Interviewer: The target is the transcription antiterminator LicT: MTYHLVNAKSDVAQVQETIQITNLINGIIDIIQLQYSMQLDTSSFNYSRFISHLRILLVRFLRNKHRDEAPLDPAMLGFMKIKYSKAYETADRIAIYLQAKMNWTLDTDDKFYLVLHIWRVTSRQEN

The starting nanobody, numbered sequentially, is: QVQLQESGGGLVQAGGSLRLSCAASGITFEFVDLAWYRQTPGKQRERIAIINLVGAIEYVDSVKGRFTISRDDAKNTMYLQMNSLIPEDTAVYYCNLVRYEGFGRDNFWGRGTQVTVSS

Predicted complex (target, then binder):
């Protein structure tokens, strides 16, 4: 009895989590596509890597977990703001969206990897 | 696909200088750290210089003041200027590129170039 009830609750929670993650990813993709006035190539390697990154990022926040890795050099984000300015601005809009929708606060490392992935999916994409 | 090609190695007398180059193809220097390693027979590869994606540089003590790492991202090329060479600098020198990924690092290596410092 107990094992059956626990399994049923776990399945429902995973479905709800998957739906919420999918909706957030769609919102993030919409922000990027509006900011760049483009359609992202959903068949590209960079797109697939970005989606995988987003799922892990968002699950970490849903489960209230923190990254175990040592933090990046704080100067890296400042450098990204200058060198990858449009991707940085887009990542900042995504951070605002997640704060408004979920009350989640992205740290410096989260923003760095968002800038990285946004740049990769937008700069080498063929339309 | 991704290829790193070292050049500029060779035979040089002690006290001399060499400039190593590492040209990359199939990848750009976006979101990457670049490093030089060297290896002598029977020993593990040693990282001797690194220049990270924001331009911060570190050297091991044995080369500080004699070697200078630099990067030219527009040319997809990294350099190692080696001055005041000593026989102990004799090794195969390897170019290393580490590309930042969301949940890991991709490591790329050149095939190496021999530097031989004669007395």
């Amino acid at each position: 009895m107990t094992y059956h009830l626990v399994n049923a609750k776990s399945d429902v929670a995973q479905v709800q989590e998957t739906i919420q993650i999918t909706n957030l990813i769609n919102g993030i993709i919409d922000i990027i596509q509006l900011q760049y006035s483009m359609q992202l190539d959903t068949s590209s390697f960079n797109y697939s890597r970005f989606i995988s990154h987003l799922r892990i990022l968002l699950v970490r926040f849903l489960r209230n977990k923190h990254r175990d890795e040592a933090p990046l050099d704080p100067a890296m984000l400042g450098f990204m703001k200058i060198k990858y300015s449009k991707a940085y601005e887009t990542a900042d809009r995504i951070a605002i969206y997640l704060q408004a929708k979920m009350n989640w606060t992205l740290d410096t490392d989260d923003k760095f990897y968002l800038v990285l992935h946004i740049w990769r999916v937008t700069s080498r994409q063929e339309n | 696909q991704v290829q790193l090609q070292e050049s500029g190695g060779g035979l040089v007398q002690a006290g001399g200088s060499l400039r190593l180059s590492c040209a990359a193809s199939g990848i750009t220097f976006e979101f990457v750290d670049l490093a030089w390693y060297r290896q002598t027979p029977g020993k593990q590869r040693e990282r001797i210089a690194i220049i990270n994606l924001v331009g911060a540089i570190e050297y091991v003590d044995s080369v500080k003041g004699r070697f200078t790492i630099s990067r030219d991202d527009a040319k997809n090329t990294m350099y190692l200027q080696m001055n005041s060479l000593i026989p102990e600098d004799t090794a195969v020198y390897y170019c290393n590129l580490v590309r930042y990924e969301g949940f890991g690092r991709d490591n790329f290596w050149g095939r190496g170039t021999q530097v031989t410092v004669s007395s």

Designer: All structures and binding outcomes here are computed, not measured.

Interviewer: The first variant puts lysine in place of Arg99 and arginine in place of Tyr100 in the binder's CDR3 loop. Arg99 lies against the target's like-charged Arg120, and Tyr100 against its Met76 and Phe112. Does the binder attach better?

Designer: No, it is predicted to attach far less well, with no reliable pose. Bringing a charge to that greasy patch may be costly, though the two replacements can't be separated.

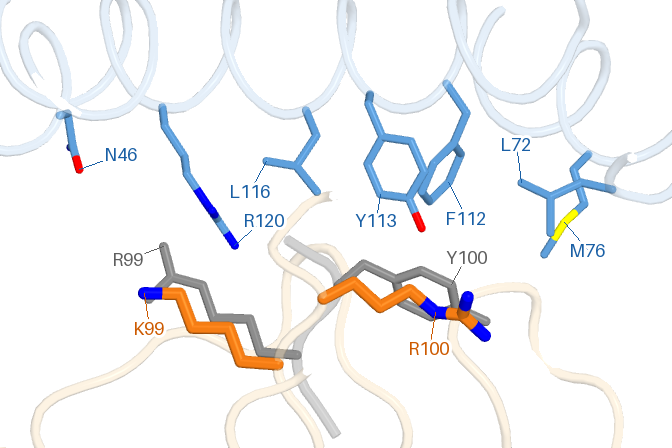
Lysine at 99 and arginine at 100 near target Met76, Phe112 and Arg120, with old side chains gray, new ones orange and target residues blue. The close-ups each come from a single predicted structure, whose polar contacts are dashed; a bond that most other predictions lack is treated as absent in the text.

Interviewer: In CDR2, take phenylalanine in place of Val54, which touches the target's Met76 and Phe79, and methionine in place of Ala56, which has no steady contact. Does association weaken or strengthen?

Designer: It is predicted to strengthen, so both carry forward. Phe54 additionally reaches the target's Met80, and Met56 meets Phe79, probably covering more hydrophobic surface. The pose shifts: the binder's Glu101 and Gly102 gain hydrogen bonds to target His53, while its Glu30 leaves Lys83 and Tyr84.

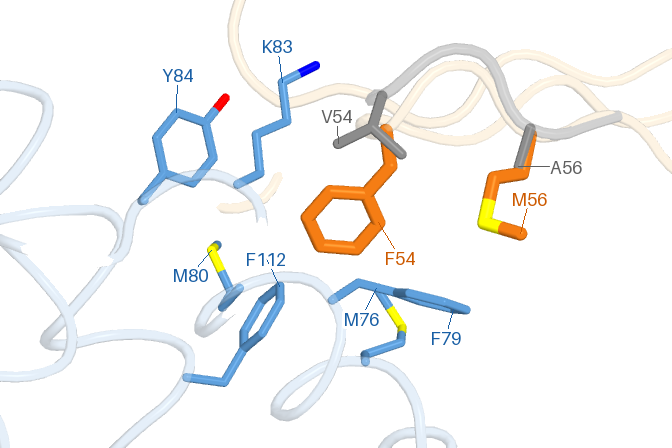
Phenylalanine at 54 and methionine at 56 near target Met76, Phe79 and Met80, with the old binder overlaid on the new pose.

Interviewer: Consider tyrosine in place of Phe31 in CDR1, and aspartate in place of Phe103 in CDR3. Phe31 touches the target's Tyr84, Leu116, Trp119 and Arg120; Phe103 nestles among its His53, Leu57, Asp110, Tyr113, Leu114 and His117. Bad news?

Designer: Yes, predicted binding suffers. Tyr31 keeps only Trp119 and Arg120. Asp103 forms a salt bridge with target Arg60, which may not repay the lost ring packing.

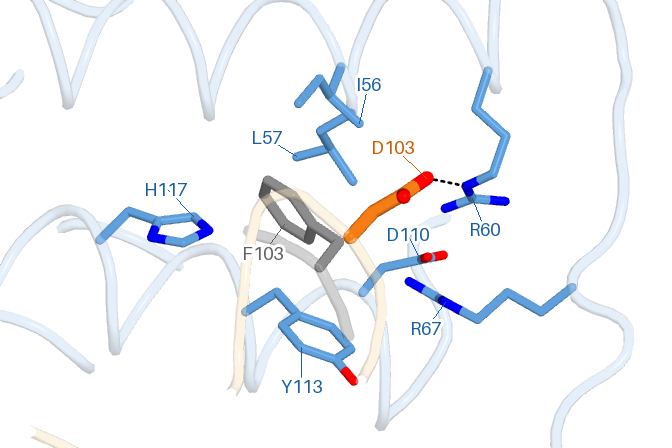
Aspartate at 103 near target Ile56, Arg60 and Arg67.

Interviewer: Now aspartate in place of Phe103 comes with methionine in place of Glu30, which pairs with target Arg124, and alanine in place of Met56, which touches target Phe79. Is recognition compromised?

Designer: Yes, severely, in the prediction. Met30 rests on the target's Trp119, Ala56 loses contact, and Asp103 touches only Ile56. Losses at three sites probably add up.

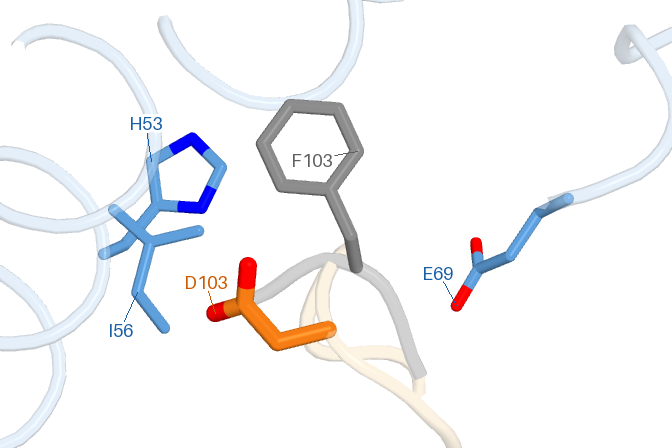
Aspartate at 103 near target His53 and Ile56, with the old binder overlaid.

Interviewer: And aspartate in place of Phe103 with serine in place of Asp33, a CDR1 residue without steady target contact? Which way does binding move?

Designer: Downward, as modelled. Ser33 makes no steady contact either. Asp103 pairs with the target's Arg60 and Arg67 but sits near its negative Asp110. Salt bridges seem a poor substitute for the ring.

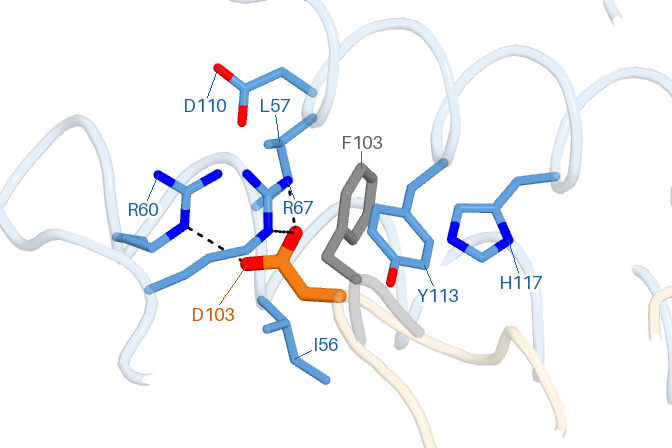
Aspartate at 103 near target Arg60, Arg67 and Asp110.

Interviewer: Assess asparagine in place of Gly102, whose backbone hydrogen-bonds to the target's His53 and His117, with tyrosine in place of the closely packed Phe103. Is affinity gained or lost?

Designer: A large loss is predicted, and the pose becomes uncertain. Either an added side chain or an added hydroxyl could crowd this snug turn.

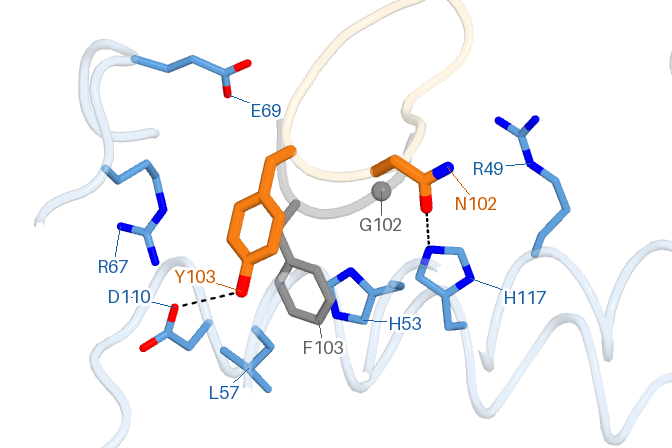
Asparagine at 102 and tyrosine at 103 near target His53, Leu57 and His117.

Interviewer: Tyr100 rests on the target's Met76, Phe112 and Tyr113. With alanine in place of Tyr100, does the binder attach better?

Designer: No, far less well by prediction, and no dependable pose emerges. This lone replacement suggests the ring is an anchor that a methyl group cannot imitate.

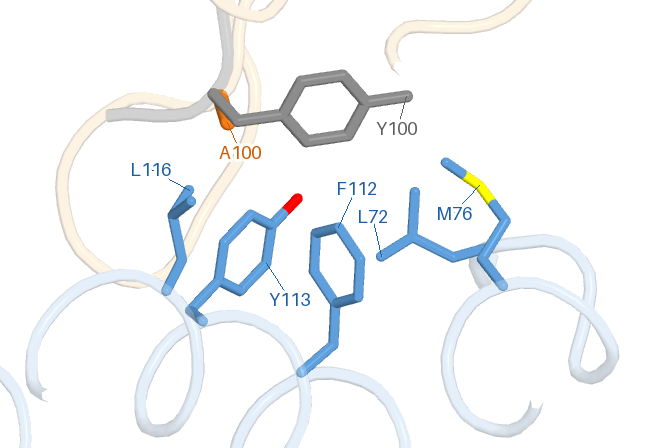
Alanine at 100 near target Met76, Phe112 and Tyr113.

Interviewer: Glu101 forms salt bridges with the target's Arg49 and Arg120 and hydrogen-bonds to its His53. Does aspartate in place of Glu101 weaken or strengthen association?

Designer: It weakens the predicted association. Asp101 keeps Arg49 and gains a backbone bond to target His117, but loses Arg120 and His53, while the binder's Gly102 loses both histidine bonds. Being one carbon shorter, aspartate probably cannot span both arginines.

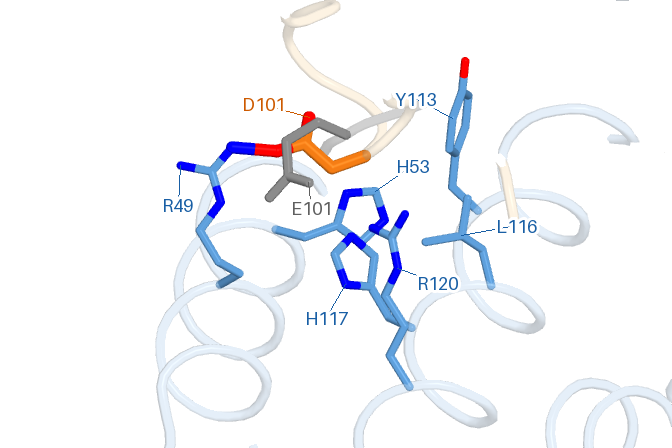
Aspartate at 101 near target Arg49, His53 and Arg120.

Interviewer: Take threonine in place of that bridging Glu101, phenylalanine in place of Gly104 and tyrosine in place of Arg105. Gly104's backbone bonds to the target's Tyr113; Arg105 engages its Glu69, Ala70 and Leu72. Is that bad for binding?

Designer: Yes, predicted binding suffers badly, with no trustworthy pose. Removing two paired charges while adding bulk may disrupt the loop, but no single replacement can be blamed.

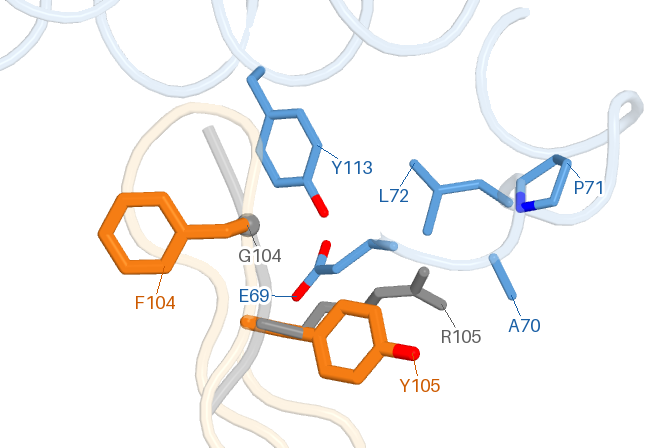
Phenylalanine at 104 and tyrosine at 105 near target Glu69 and Tyr113, overlaid on the earlier pose.

Interviewer: What about threonine in place of Gly102, beside the target's histidines, and lysine in place of Arg105, partner of its Glu69? Is recognition compromised?

Designer: Yes, heavily, the model says. The pose shifts, Thr102 still contacts both histidines, and Lys105 finds no steady partner. The binder's Phe103 slips off target Leu57 and Asp110. Charge alone may not replace arginine's broad hydrogen-bonding tip, though threonine could also be responsible.

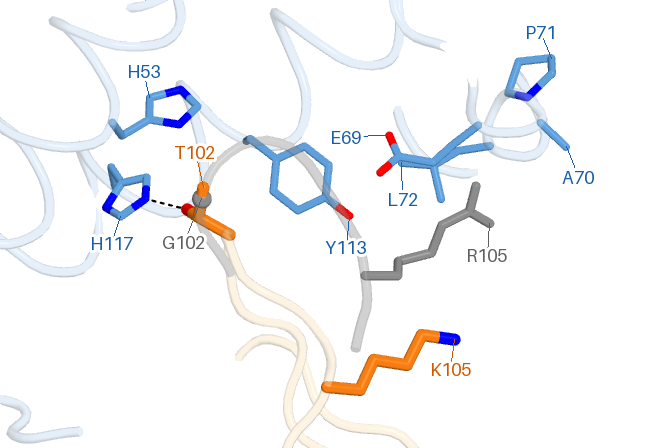
Threonine at 102 and lysine at 105 near target His53, Glu69 and His117.

Interviewer: Suppose tyrosine goes in place of Gly102, phenylalanine in place of Gly104 and tyrosine in place of Arg105, all residues that hydrogen-bond to the target. Where does that push binding?

Designer: Sharply downward in the prediction, leaving no credible pose. The glycines probably let the backbone approach closely, which rings could obstruct, and arginine's charge is gone too.

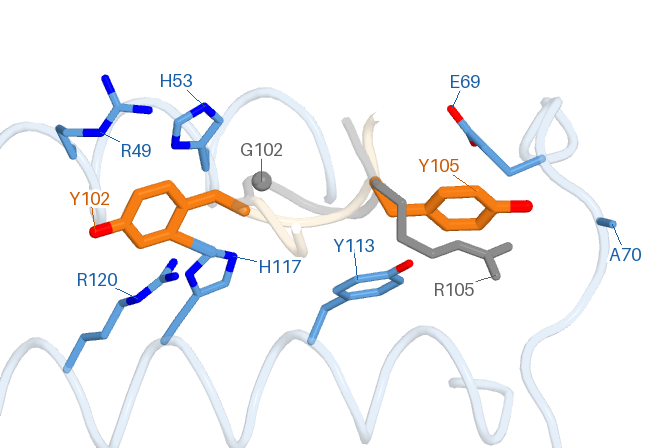
Tyrosines at 102 and 105 near target His53, Glu69 and His117.

Interviewer: Assess methionine in place of Leu53, valine in place of Phe54 and methionine in place of Phe103. Leu53 only grazes the target's Met76, Lys83 and Phe112, while both rings pack extensively. Gain or loss?

Designer: The computed affinity falls. Met53 settles against the target's Met76, Met80 and Phe112, but Val54 loses Met80 and Met103 touches only Ile56. Giving up two rings plausibly outweighs any benefit.

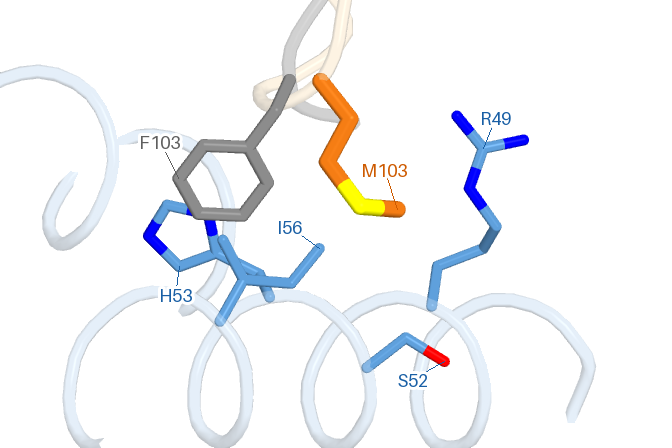
Methionine at 103 near target His53 and Ile56, with the old binder overlaid.

Interviewer: Now methionine in place of Leu53 joins tyrosine in place of Phe31, by the target's Trp119, and histidine in place of Asn107, a CDR3 residue without steady contact. Does the binder attach better?

Designer: Yes, it is predicted to, and all three are kept. Tyr31 hydrogen-bonds to the target's Trp119 but leaves Tyr84, Met53 rests on Met76, and His107 stays unengaged. The binder's Phe54 also reaches target Lys83. Closer CDR2 packing may help, but the credit can't be divided.

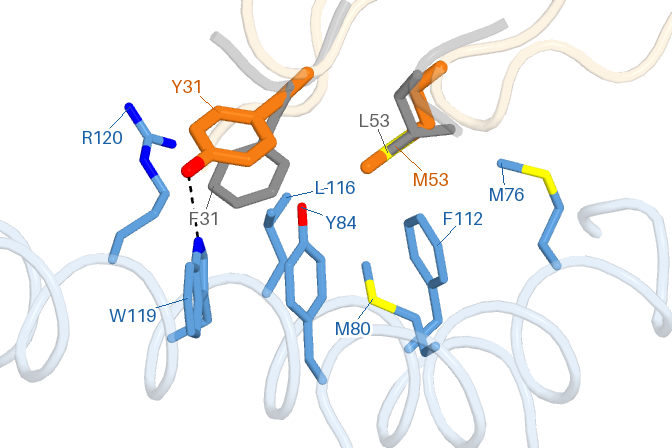
Tyrosine at 31 and methionine at 53 near target Met76, Leu116 and Trp119.

Interviewer: Does alanine in place of Phe103 alone, in its pocket between the target's His53 and Tyr113, weaken or strengthen association?

Designer: Modelled association weakens. Ala103 merely brushes the target's His53, Ile56 and Tyr113, and the binder's Glu101 loses its His53 hydrogen bond. The ring apparently both fills the pocket and steadies the loop.

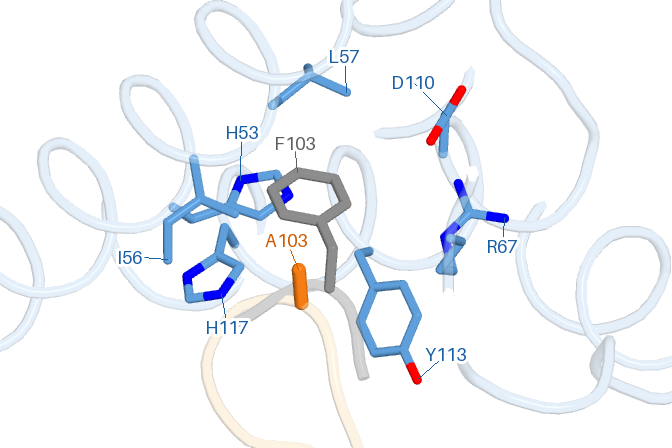
Alanine at 103 near target His53, Ile56 and Tyr113.

Interviewer: Try histidine in place of that same Phe103, plus histidine in place of Glu58, a CDR2 residue near the target's like-charged Asp73. Bad news?

Designer: Yes, predicted binding drops steeply. His58 has no steady contact, and His103 touches only target Ile56. A polar ring may suit the pocket poorly, though the contacts don't explain why this fares worse than alanine.

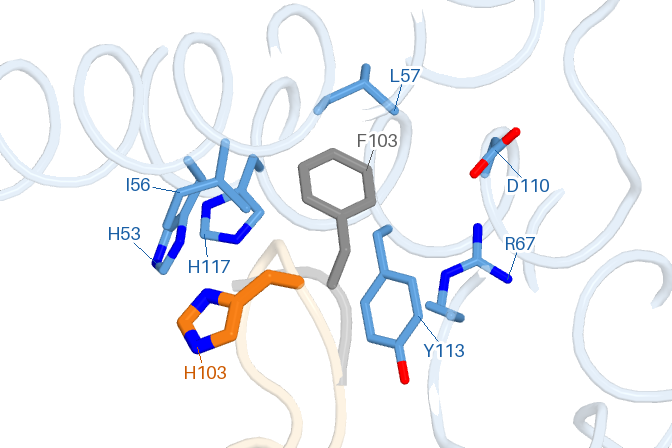
Histidine at 103 near target His53, Ile56 and Leu57.

Interviewer: Phe54 lies among the target's Met76, Phe79, Met80, Lys83 and Phe112. Does arginine in place of Phe54 compromise recognition?

Designer: Yes, greatly, according to the prediction. Arg54 gains a salt bridge to the target's Asp73 but keeps only Met76 and Phe79, and the binder's Met56 loses Phe79. This patch seems to need hydrophobic bulk.

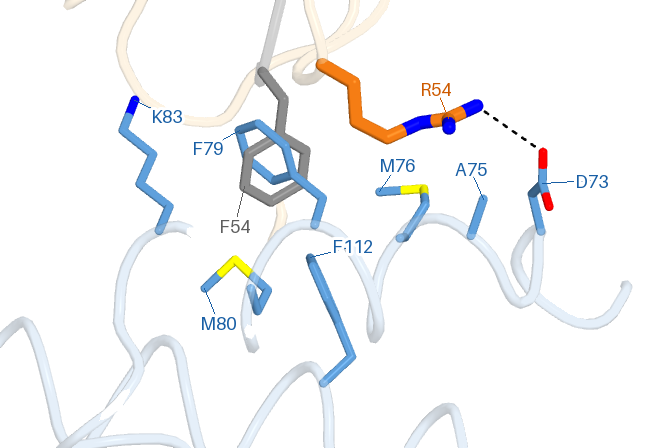
Arginine at 54 near target Asp73, Met76 and Phe79.

Interviewer: Tyr31 touches the target's Leu116, Trp119 and Arg120, hydrogen-bonding to the tryptophan. In which direction does alanine in place of Tyr31 push binding?

Designer: Upward, as computed, so it stays. Ala31 touches only target Leu116, but the binder's Glu30 now reaches Trp119, its Met53 backbone bonds to Lys83, and its Phe103 adds Ile56. The smaller residue may let its neighbours seat better.

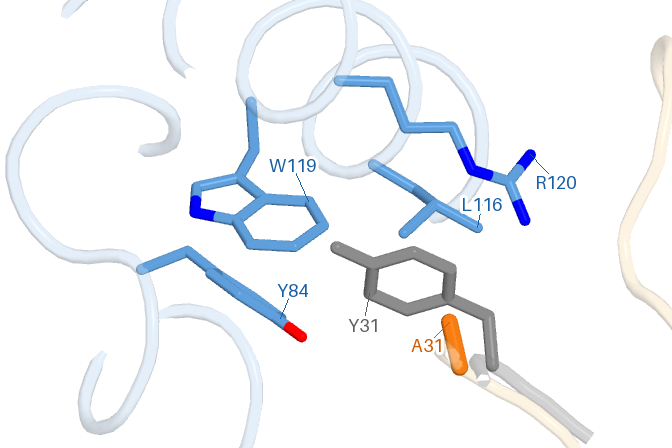
Alanine at 31 near target Leu116, Trp119 and Arg120.

Interviewer: Assess lysine in place of Tyr100, which now lies against the target's Phe112, Tyr113 and Leu116, its backbone bonded to Arg120. Is affinity gained or lost?

Designer: A large loss is expected. The pose shifts, and Lys100 keeps only Tyr113 and the backbone bond. As with alanine and arginine here, the missing aromatic surface is the likely cause.

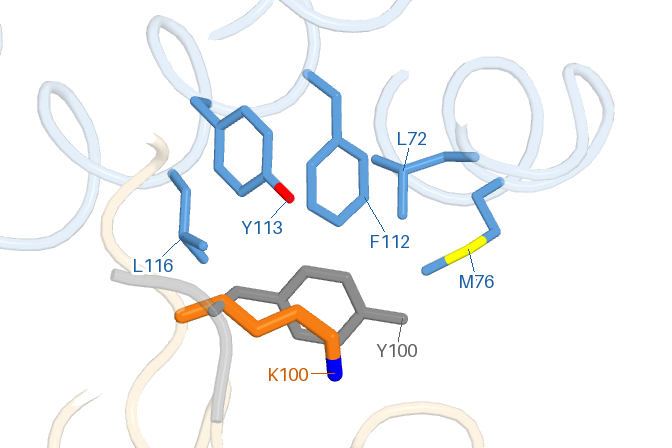
Lysine at 100 near target Phe112, Tyr113 and Leu116.

Interviewer: Which design comes out on top?

Designer: The one with Ala31, Met53, Phe54, Met56 and His107, predicted to bind far better than the start, with a confidently modelled interface: QVQLQESGGGLVQAGGSLRLSCAASGITFEAVDLAWYRQTPGKQRERIAIINMFGMIEYVDSVKGRFTISRDDAKNTMYLQMNSLIPEDTAVYYCNLVRYEGFGRDHFWGRGTQVTVSS

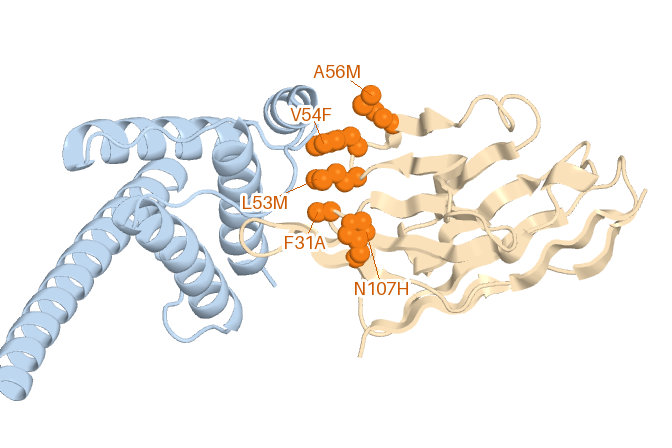
The final complex, target pale blue and binder pale orange, with side chains that differ from the start as orange spheres.

Interviewer: What does this target want from a binder?

Designer: The predictions favor three aromatic anchors: Tyr100 against the target's Phe112, Tyr113 and Leu116; Phe103 between its His53, Leu57 and Tyr113; and Phe54 on its Met76, Phe79 and Met80, flanked by the binder's methionines at 53 and 56. Binder position 101 prefers glutamate, long enough to bridge target Arg49 and Arg120, and position 31 does better with alanine than tyrosine. The binder's Gly102, Gly104 and Arg105, the last paired with target Glu69, look worth keeping, though they change only in combinations. The predictions argue against crowding the CDR3 turn, shrinking the anchors, or trading their rings for charges, even when a new salt bridge forms.